User: The target is an acyl-CoA thioesterase domain-containing protein from Henriciella sp., possibly just one domain of it.

Target sequence (residues unprefixed): MTKDAGLTDSLPDLQIKAPGDAVAKLPEGADESVLSALIIRAMQAHADSLAEARQARTVSVSLDMTGKPFAGGEVSLRSKVDRQTRTIIFMGGELCVQGDVIQKATAIFRLTEAG

Starting antibody Fv (heavy chain H:, light chain L:, each numbered sequentially): VH: QVQLQESGPGLVKPSETLSLTCTVSGGSILEFGYFLGWIRQPPGKGLEWIGSIFLDLFAYYNPSLKSRVTISVDTSKNQFSLKMNSMTAADTAVYYCARVRFGFPFDPSVGFGITLDYWGQGTLVTVSS VL: QSALTQPPSVSGAPGQRVAISCTGSSAFIGDNIPLHWYQQLPRTAPKLLIYGNDKRPSGVPDRFSGSQSGTSASLVITGLQPEDEADYFCQSDTSDDLYIVFGTGTKVTVL

Predicted complex (target, then binder):
Amino acid sequence: MTKDAGLTDSLPDLQIKAPGDAVAKLPEGADESVLSALIIRAMQAHADSLAEARQARTVSVSLDMTGKPFAGGEVSLRSKVDRQTRTIIFMGGELCVQGDVIQKATAIFRLTEAG
Amino acid sequence: QVQLQESGPGLVKPSETLSLTCTVSGGSILEFGYFLGWIRQPPGKGLEWIGSIFLDLFAYYNPSLKSRVTISVDTSKNQFSLKMNSMTAADTAVYYCARVRFGFPFDPSVGFGITLDYWGQGTLVTVSS
Amino acid sequence: QSALTQPPSVSGAPGQRVAISCTGSSAFIGDNIPLHWYQQLPRTAPKLLIYGNDKRPSGVPDRFSGSQSGTSASLVITGLQPEDEADYFCQSDTSDDLYIVFGTGTKVTVL
């Protein structure tokens, strides 16, 4: 990896405003890998809020870029549950920069016992 | 254009194991949202969901059939398989594979919930001595 | 006992309106549980007709419409045509482990 993105320490802090609603500040020069990390973390936090005493384990994540340009600034991360069963969460997510949807995501989480 | 095709024996003896394969063509089963369900329909009767599989990650089964059903996938062959043990005359049915699709909650035009949006043509399996 | 119940048959003359109900307990049908409909023409595989209670896939005529309220859903066919003679199934899933459930099925007869 040629970018100095570092693992967790180089990623912008994610501020959870409510389940399914998060924000972050995108540094100048951030690339698609930073966006992907942010929306994955936002969706995980949303799934965790639904898990109660269980763990929300990721089964699948799919990410689609819209092709719209983006720059640094405030990032809005929204997620919504499409369907939740006793053991599975199906979730959609959108990452927006300055009002434009830059990335769309879908994720599947399995709710497992923490033991 | 994605197509699903069931294949396997049309006749199975009682107590033997049914093995069916669903071949996907015109697309990759590794594409996002590409999960598969098996459904059966006894002649002249309604539809019964057998189970669904999400790639090789996890499967869900109809509780009434769970003890004798296994669904699997071979991603290198673009194929899904159904194995059902201990067949009886009551298992005589047309067997379908179908794509399981999930919606996207920010775009109502993509859909909402869990649907079966592409079906194979079906294959009749008769259980008879 | 079926989780989703439909009338066994309905009939109508060409041009008429027919309605097919789908009812069940709140575990299978309700405000946050989308319901879908399939058409099965004779000797063919089922085809997705309505999804998400009221949406039509591309290629489905607008004479087919769906609705859902409470623990009841309805498929309405207006301007009934001979090619609409088929079996119709509703479908949802349970909140428990993605158990897909089909309704009992309704045969539509065009008189």

Reply: All structures and effects on binding here are a model's predictions, presumably reasonable guesses but not measurements.

User: Does H:F32I+L:D96N leave binding intact?

Reply: No, it is predicted to impair binding. In the starting design, H:F32 lies against S62 and T106, and L:D96 forms a salt bridge with R86. The mutations remove an aromatic ring and a negative charge, and either could matter. The candidate has no reliable pose, so its contacts are unknown.

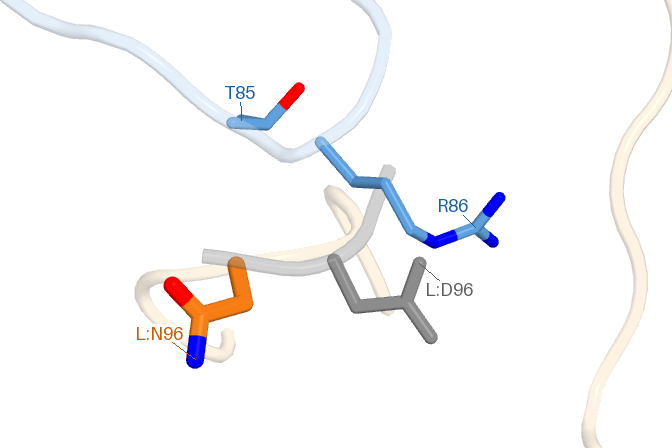
L:D96N near T85 and R86, with the old side chain gray, the new one orange and target residues blue. The close-ups each come from a single predicted structure, whose polar contacts are dashed; the text counts only contacts that most of the models share.

User: Is H:F102Y+L:T94A+L:D96L a favourable change?

Reply: No, the prediction is unfavourable. H:F102 rests on F90, where an added hydroxyl may be unwelcome. L:T94 hydrogen-bonds to R83 through backbone, which alanine could preserve, but leucine cannot replace the L:D96 salt bridge. The model cannot place this candidate with confidence, so these remain inferences.

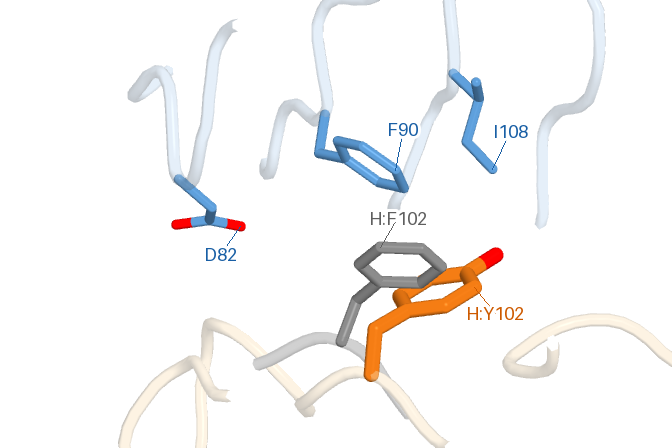
H:F102Y near D82, F90 and I108.

User: Tell me what H:P105Y+H:I114Q+L:L98H does to affinity.

Reply: It lowers predicted affinity. H:P105 sits against K80, D82 and G92, L:L98 covers T85, I88 and F90, and H:I114 has no consistent contact. The new pose is uncertain, but a bulky ring replacing proline could reshape CDR-H3, and histidine may be too polar for the patch around F90.

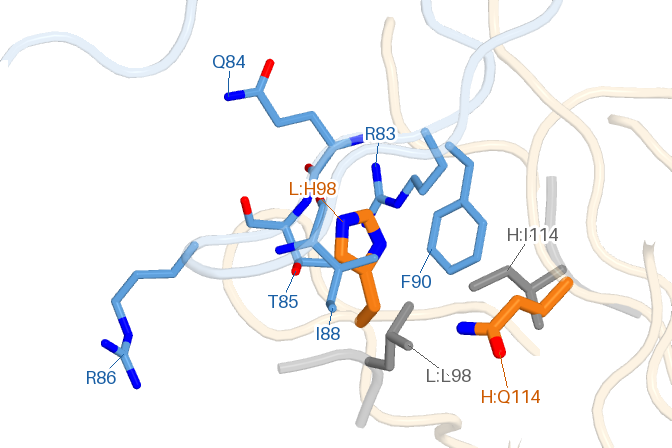
L:L98H and H:I114Q laid onto the earlier design's pose, with R83, T85, I88 and F90 among the target residues.

User: Does binding survive H:F54Q+H:F112N?

Reply: It is expected to weaken, so the starting design remains the baseline. H:F112 leans on D82, while H:F54 has no stable hold on the target. Swapping both rings for polar amides may cost packing at the interface or within the antibody, though no dependable pose shows which.

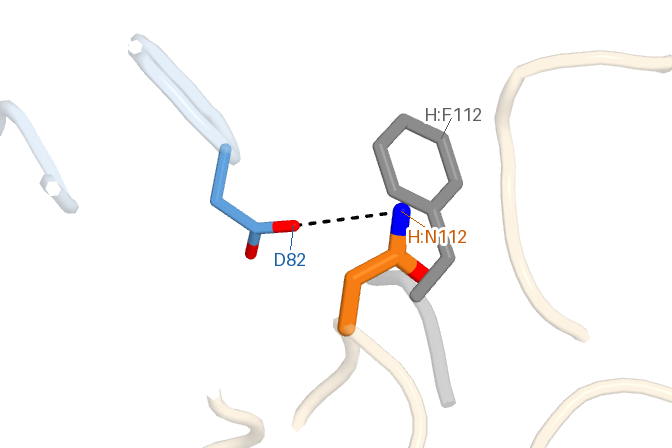
H:F112N beside D82.

User: Would H:F54L+H:F58Y+L:I33N be favourable?

Reply: Yes, it is predicted to help, and it becomes the baseline. H:L54 now reaches V59 and I108, suitably nonpolar partners for leucine. H:Y58 keeps the phenylalanine's contacts with V59 and R110 but gives up I108, and L:N33 only grazes R83, as isoleucine did. CDR-H3 also engages further: H:F102 meets T106, H:I114 meets F90, and H:G103 makes a backbone hydrogen bond to D82. The credit cannot be divided among the mutations.

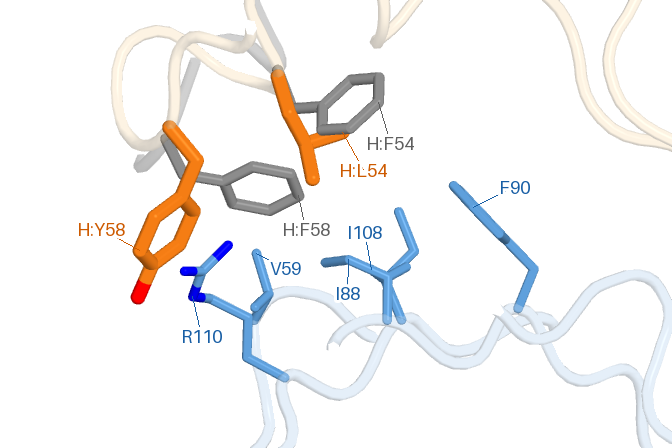
H:F58Y and H:F54L near V59, I88, F90, I108 and R110.

User: What does H:Y58F+H:Y60H+H:F112Y do to affinity?

Reply: Computed affinity falls. In the baseline, H:Y58 contacts V59 and R110, H:Y60 lies on I88, and H:F112 brushes D82. Histidine may cover I88 less well, but the candidate's placement is too doubtful to show what the smaller ring or either hydroxyl change does.

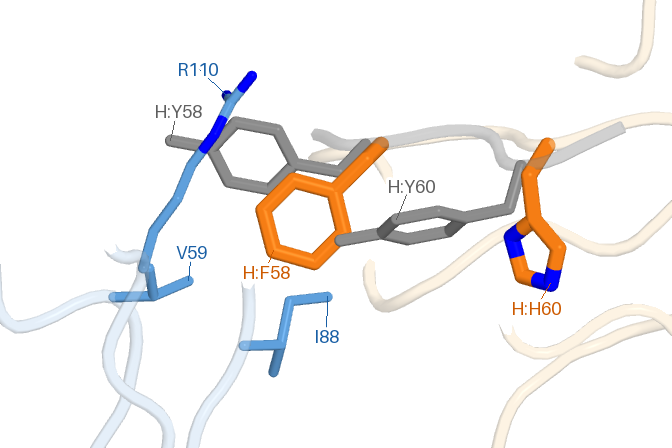
H:Y58F and H:Y60H near V59, I88 and R110.

User: Does L:N32W+L:S95Q+L:L98I preserve binding?

Reply: No, predicted binding is much worse, with no trustworthy pose. L:N32 and L:S95 make backbone hydrogen bonds to R83 and R86 respectively, and larger side chains might push those loops out of position. Isoleucine is as nonpolar as L:L98, but its branching could fit F90 differently.

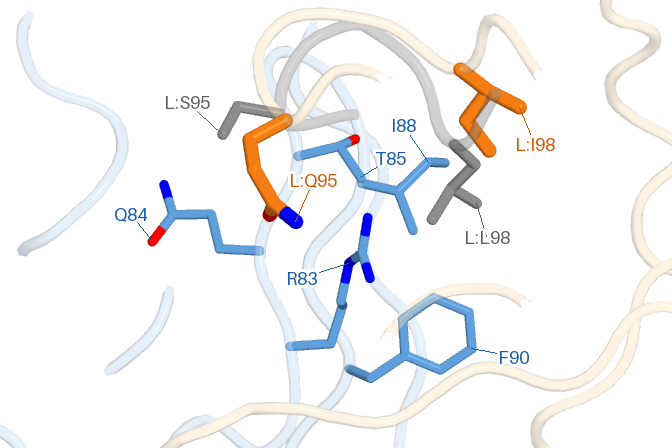
L:S95Q and L:L98I near R83, Q84, T85, I88 and F90.

User: Is H:L36W+L:F28N favourable for binding?

Reply: It is predicted to be about neutral, and the baseline stays. Neither position holds the target before or after. CDR-H3 loses contacts from H:F102 to T106, H:G103 to D82 and H:F104 to G92, which suggests these are not essential.

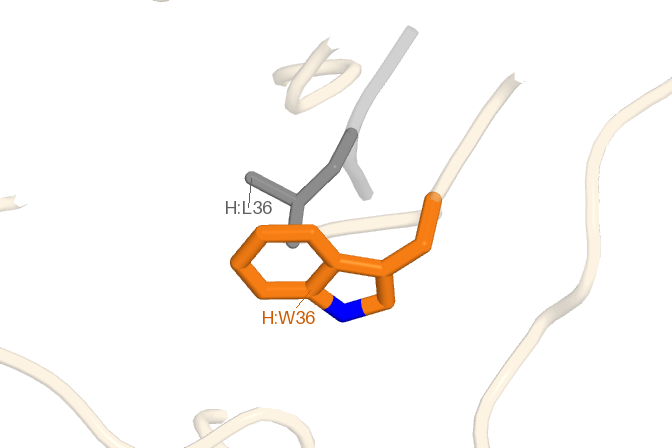
H:L36W, with no target residue close enough to draw.

User: How does H:L57I+H:F106Y+L:D97Y affect affinity?

Reply: It sharply lowers the modelled affinity. H:L57 only skims V59, but H:F106 lies across R78 to K80 and G92 to E94, and L:D97 hydrogen-bonds to T87. A larger ring might not fit the first site, and tyrosine at the second removes a negative charge near R86. Without a credible pose, neither idea can be checked.

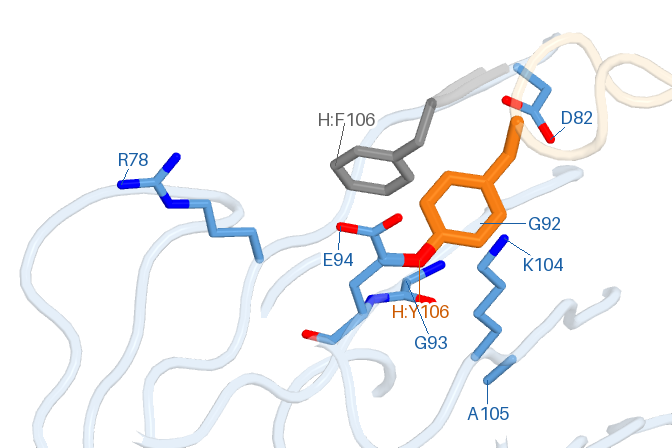
H:F106Y with R78, G92, G93 and E94 among the nearby target residues.

User: Does H:L57G+L:I100L leave binding intact?

Reply: Yes, it is predicted to improve binding, and both mutations are carried forward. H:G57 gives up a faint contact with V59, and L:100 has no steady contact with either side chain. Neighbouring H:D56 gains a salt bridge with R110, perhaps because glycine lets CDR-H2 turn more freely. The improvement comes despite L:D93 and L:T94 losing their backbone hydrogen bonds to R83.

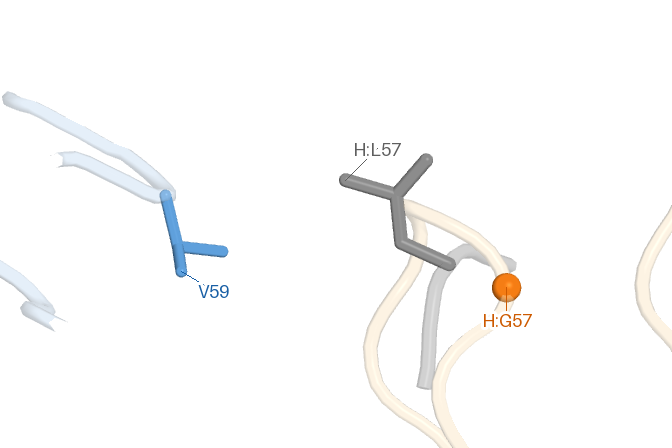
H:L57G beside V59.

User: Is H:L55F+H:F102V+H:D107E a favourable change?

Reply: Yes, the prediction favours it, making it the new baseline. H:F55 reaches V59, which leucine did not. H:V102 keeps F90 but releases T106 and I108, and H:107 still has no regular partner. The pose shifts, and H:F32 spreads onto S60, A107 and I108, while H:G103 loses D82 and H:F104 loses G92 and K104. The smaller valine may make room for H:F32 on the strands, though no candidate tests it alone.

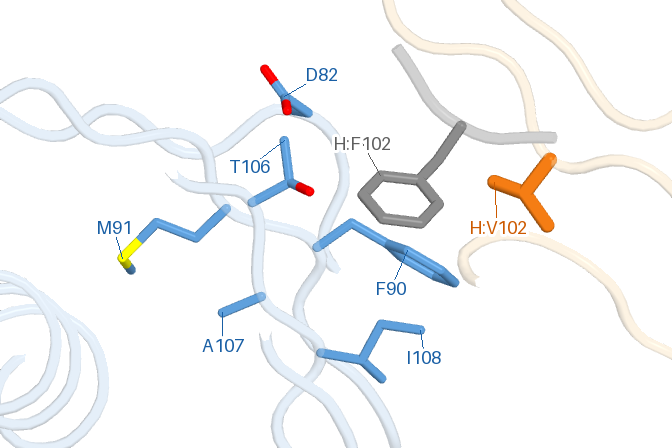
H:F102V with F90, T106 and I108 among the surrounding target residues.

User: Tell me what H:L36W+H:T115P+L:P34A does to affinity.

Reply: It reduces the expected affinity. None of these positions engages the target before or after, yet the hydrogen bond from L:D97 to T87 disappears. H:L36W was in the earlier neutral candidate, so adding one proline and removing another may be what disturbs the loops. The contacts do not settle it.

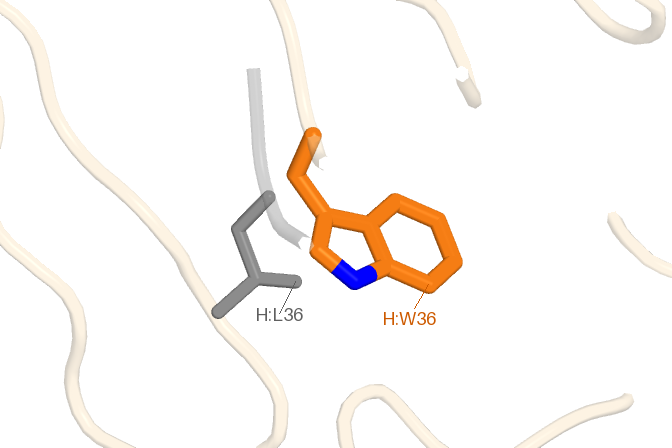
H:L36W, with no target residue within drawing range.

User: Does binding hold up with H:L54Y+H:Y60F?

Reply: No, it is predicted to suffer. H:Y54 presses on V59 and I108, which leucine now only brushes, and hydrogen-bonds to S60. However, H:F60 lacks the hydroxyl that bonded H:Y60 to T87 and R110, and L:D97 also lets go of T87. H:Y58 gains a bond to T87, H:F32 reaches V61 and H:F35 reaches I88, but the gains apparently do not cover the cost.

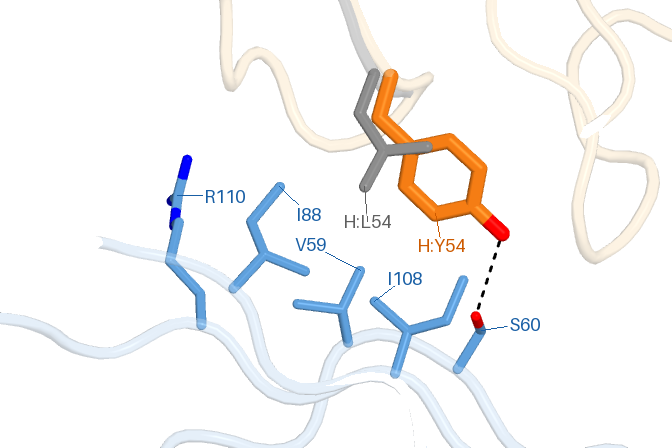
H:L54Y near V59, S60, I88, I108 and R110.

User: Would H:F55L+H:F106W+L:D96S favour binding?

Reply: No, the prediction is strongly unfavourable. H:L55 loses the ring's contact with V59 and merely grazes S60. H:W106 lies on G92 and G93 instead of K80, while L:S96 stays as loosely placed by T85 and R86 as the aspartate. H:L54 gains I88 and H:F104 gains T106, but both H:Y58 and L:D97 lose T87. The larger ring at H:106 may displace the binder, though each mutation could contribute.

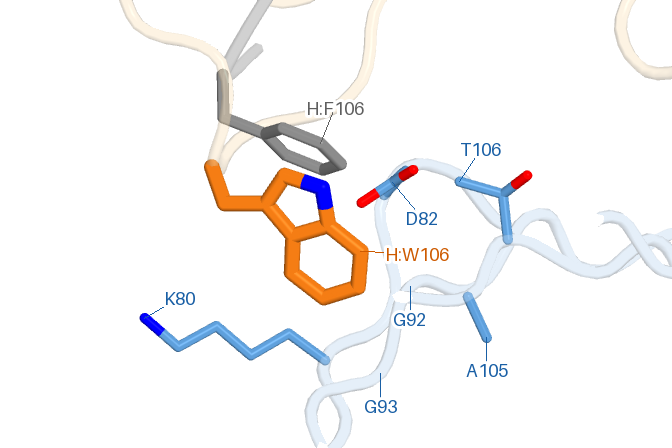
H:F106W with K80, G92 and G93 among the neighbouring target residues.

User: What does H:G111P+L:Y99T do to affinity?

Reply: It raises predicted affinity, and the candidate becomes the baseline. Neither position contacts the target steadily, before or after, so the effect is probably indirect. H:F112 settles against D82, H:P105 moves from D82 to T106, and H:F32 gains V61, while H:F104 leaves D82 and F90. Proline may stiffen CDR-H3 in a useful shape, but its effect cannot be separated from that of L:Y99T.

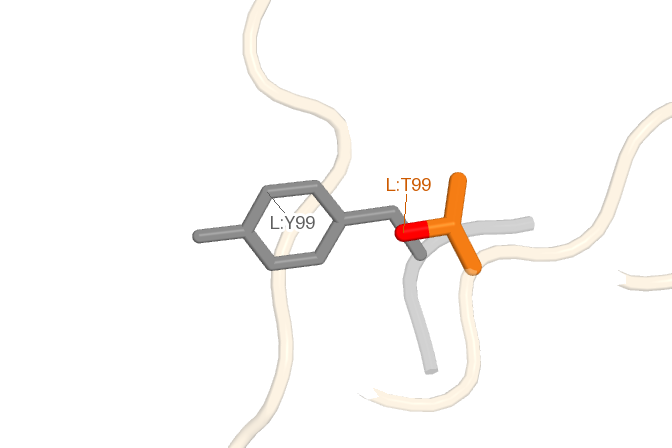
L:Y99T, with no target residue near enough to show.

User: Which design is best overall?

Reply: That last candidate, which is predicted to bind far better than the start and has a confidently modelled interface. It carries H:F54L+H:L55F+H:L57G+H:F58Y+H:F102V+H:D107E+H:G111P+L:I33N+L:Y99T+L:I100L.

Final sequences: VH: QVQLQESGPGLVKPSETLSLTCTVSGGSILEFGYFLGWIRQPPGKGLEWIGSILFDGYAYYNPSLKSRVTISVDTSKNQFSLKMNSMTAADTAVYYCARVRVGFPFEPSVPFGITLDYWGQGTLVTVSS VL: QSALTQPPSVSGAPGQRVAISCTGSSAFIGDNNPLHWYQQLPRTAPKLLIYGNDKRPSGVPDRFSGSQSGTSASLVITGLQPEDEADYFCQSDTSDDLTLVFGTGTKVTVL

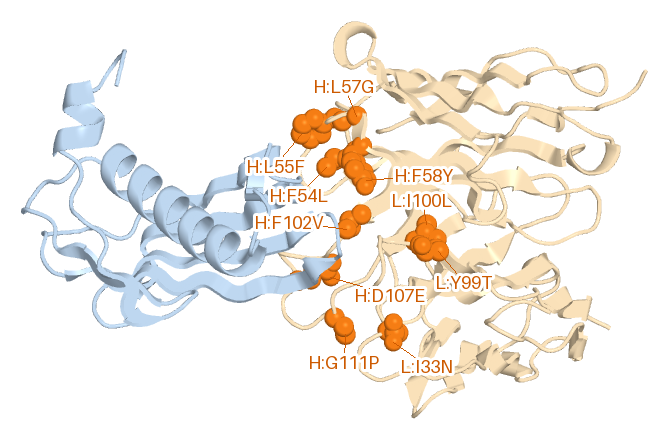
The final complex, with the target pale blue, the binder pale orange and side chains that differ from the start as orange spheres.

User: What does this target want from a binder?

Reply: The predictions favour nonpolar cover across its exposed strands. Aromatic H:F32 spans S60 to S62 and T106 to I108, H:F55 covers V59 and S60, and H:P105 rests on T106. F90 is surrounded by H:F35, the compact H:V102, L:L98 and H:F112, which also contacts D82 and R83.

At the arginines, they favour acidic partners: H:D56 for R57 and R110, L:D93 for R83, and L:D97 for R86. Tyrosines suit T87 and R110, with H:Y58 lying against both and H:Y60 hydrogen-bonding to them. Glycine at H:57 and proline at H:111 may help by shaping the loops.

They lean against larger rings at H:106, polar replacements at H:112, losing the tyrosine at H:60, and changing L:D96, L:D97 or L:L98. Every candidate combines mutations, so these preferences for individual positions remain inferences.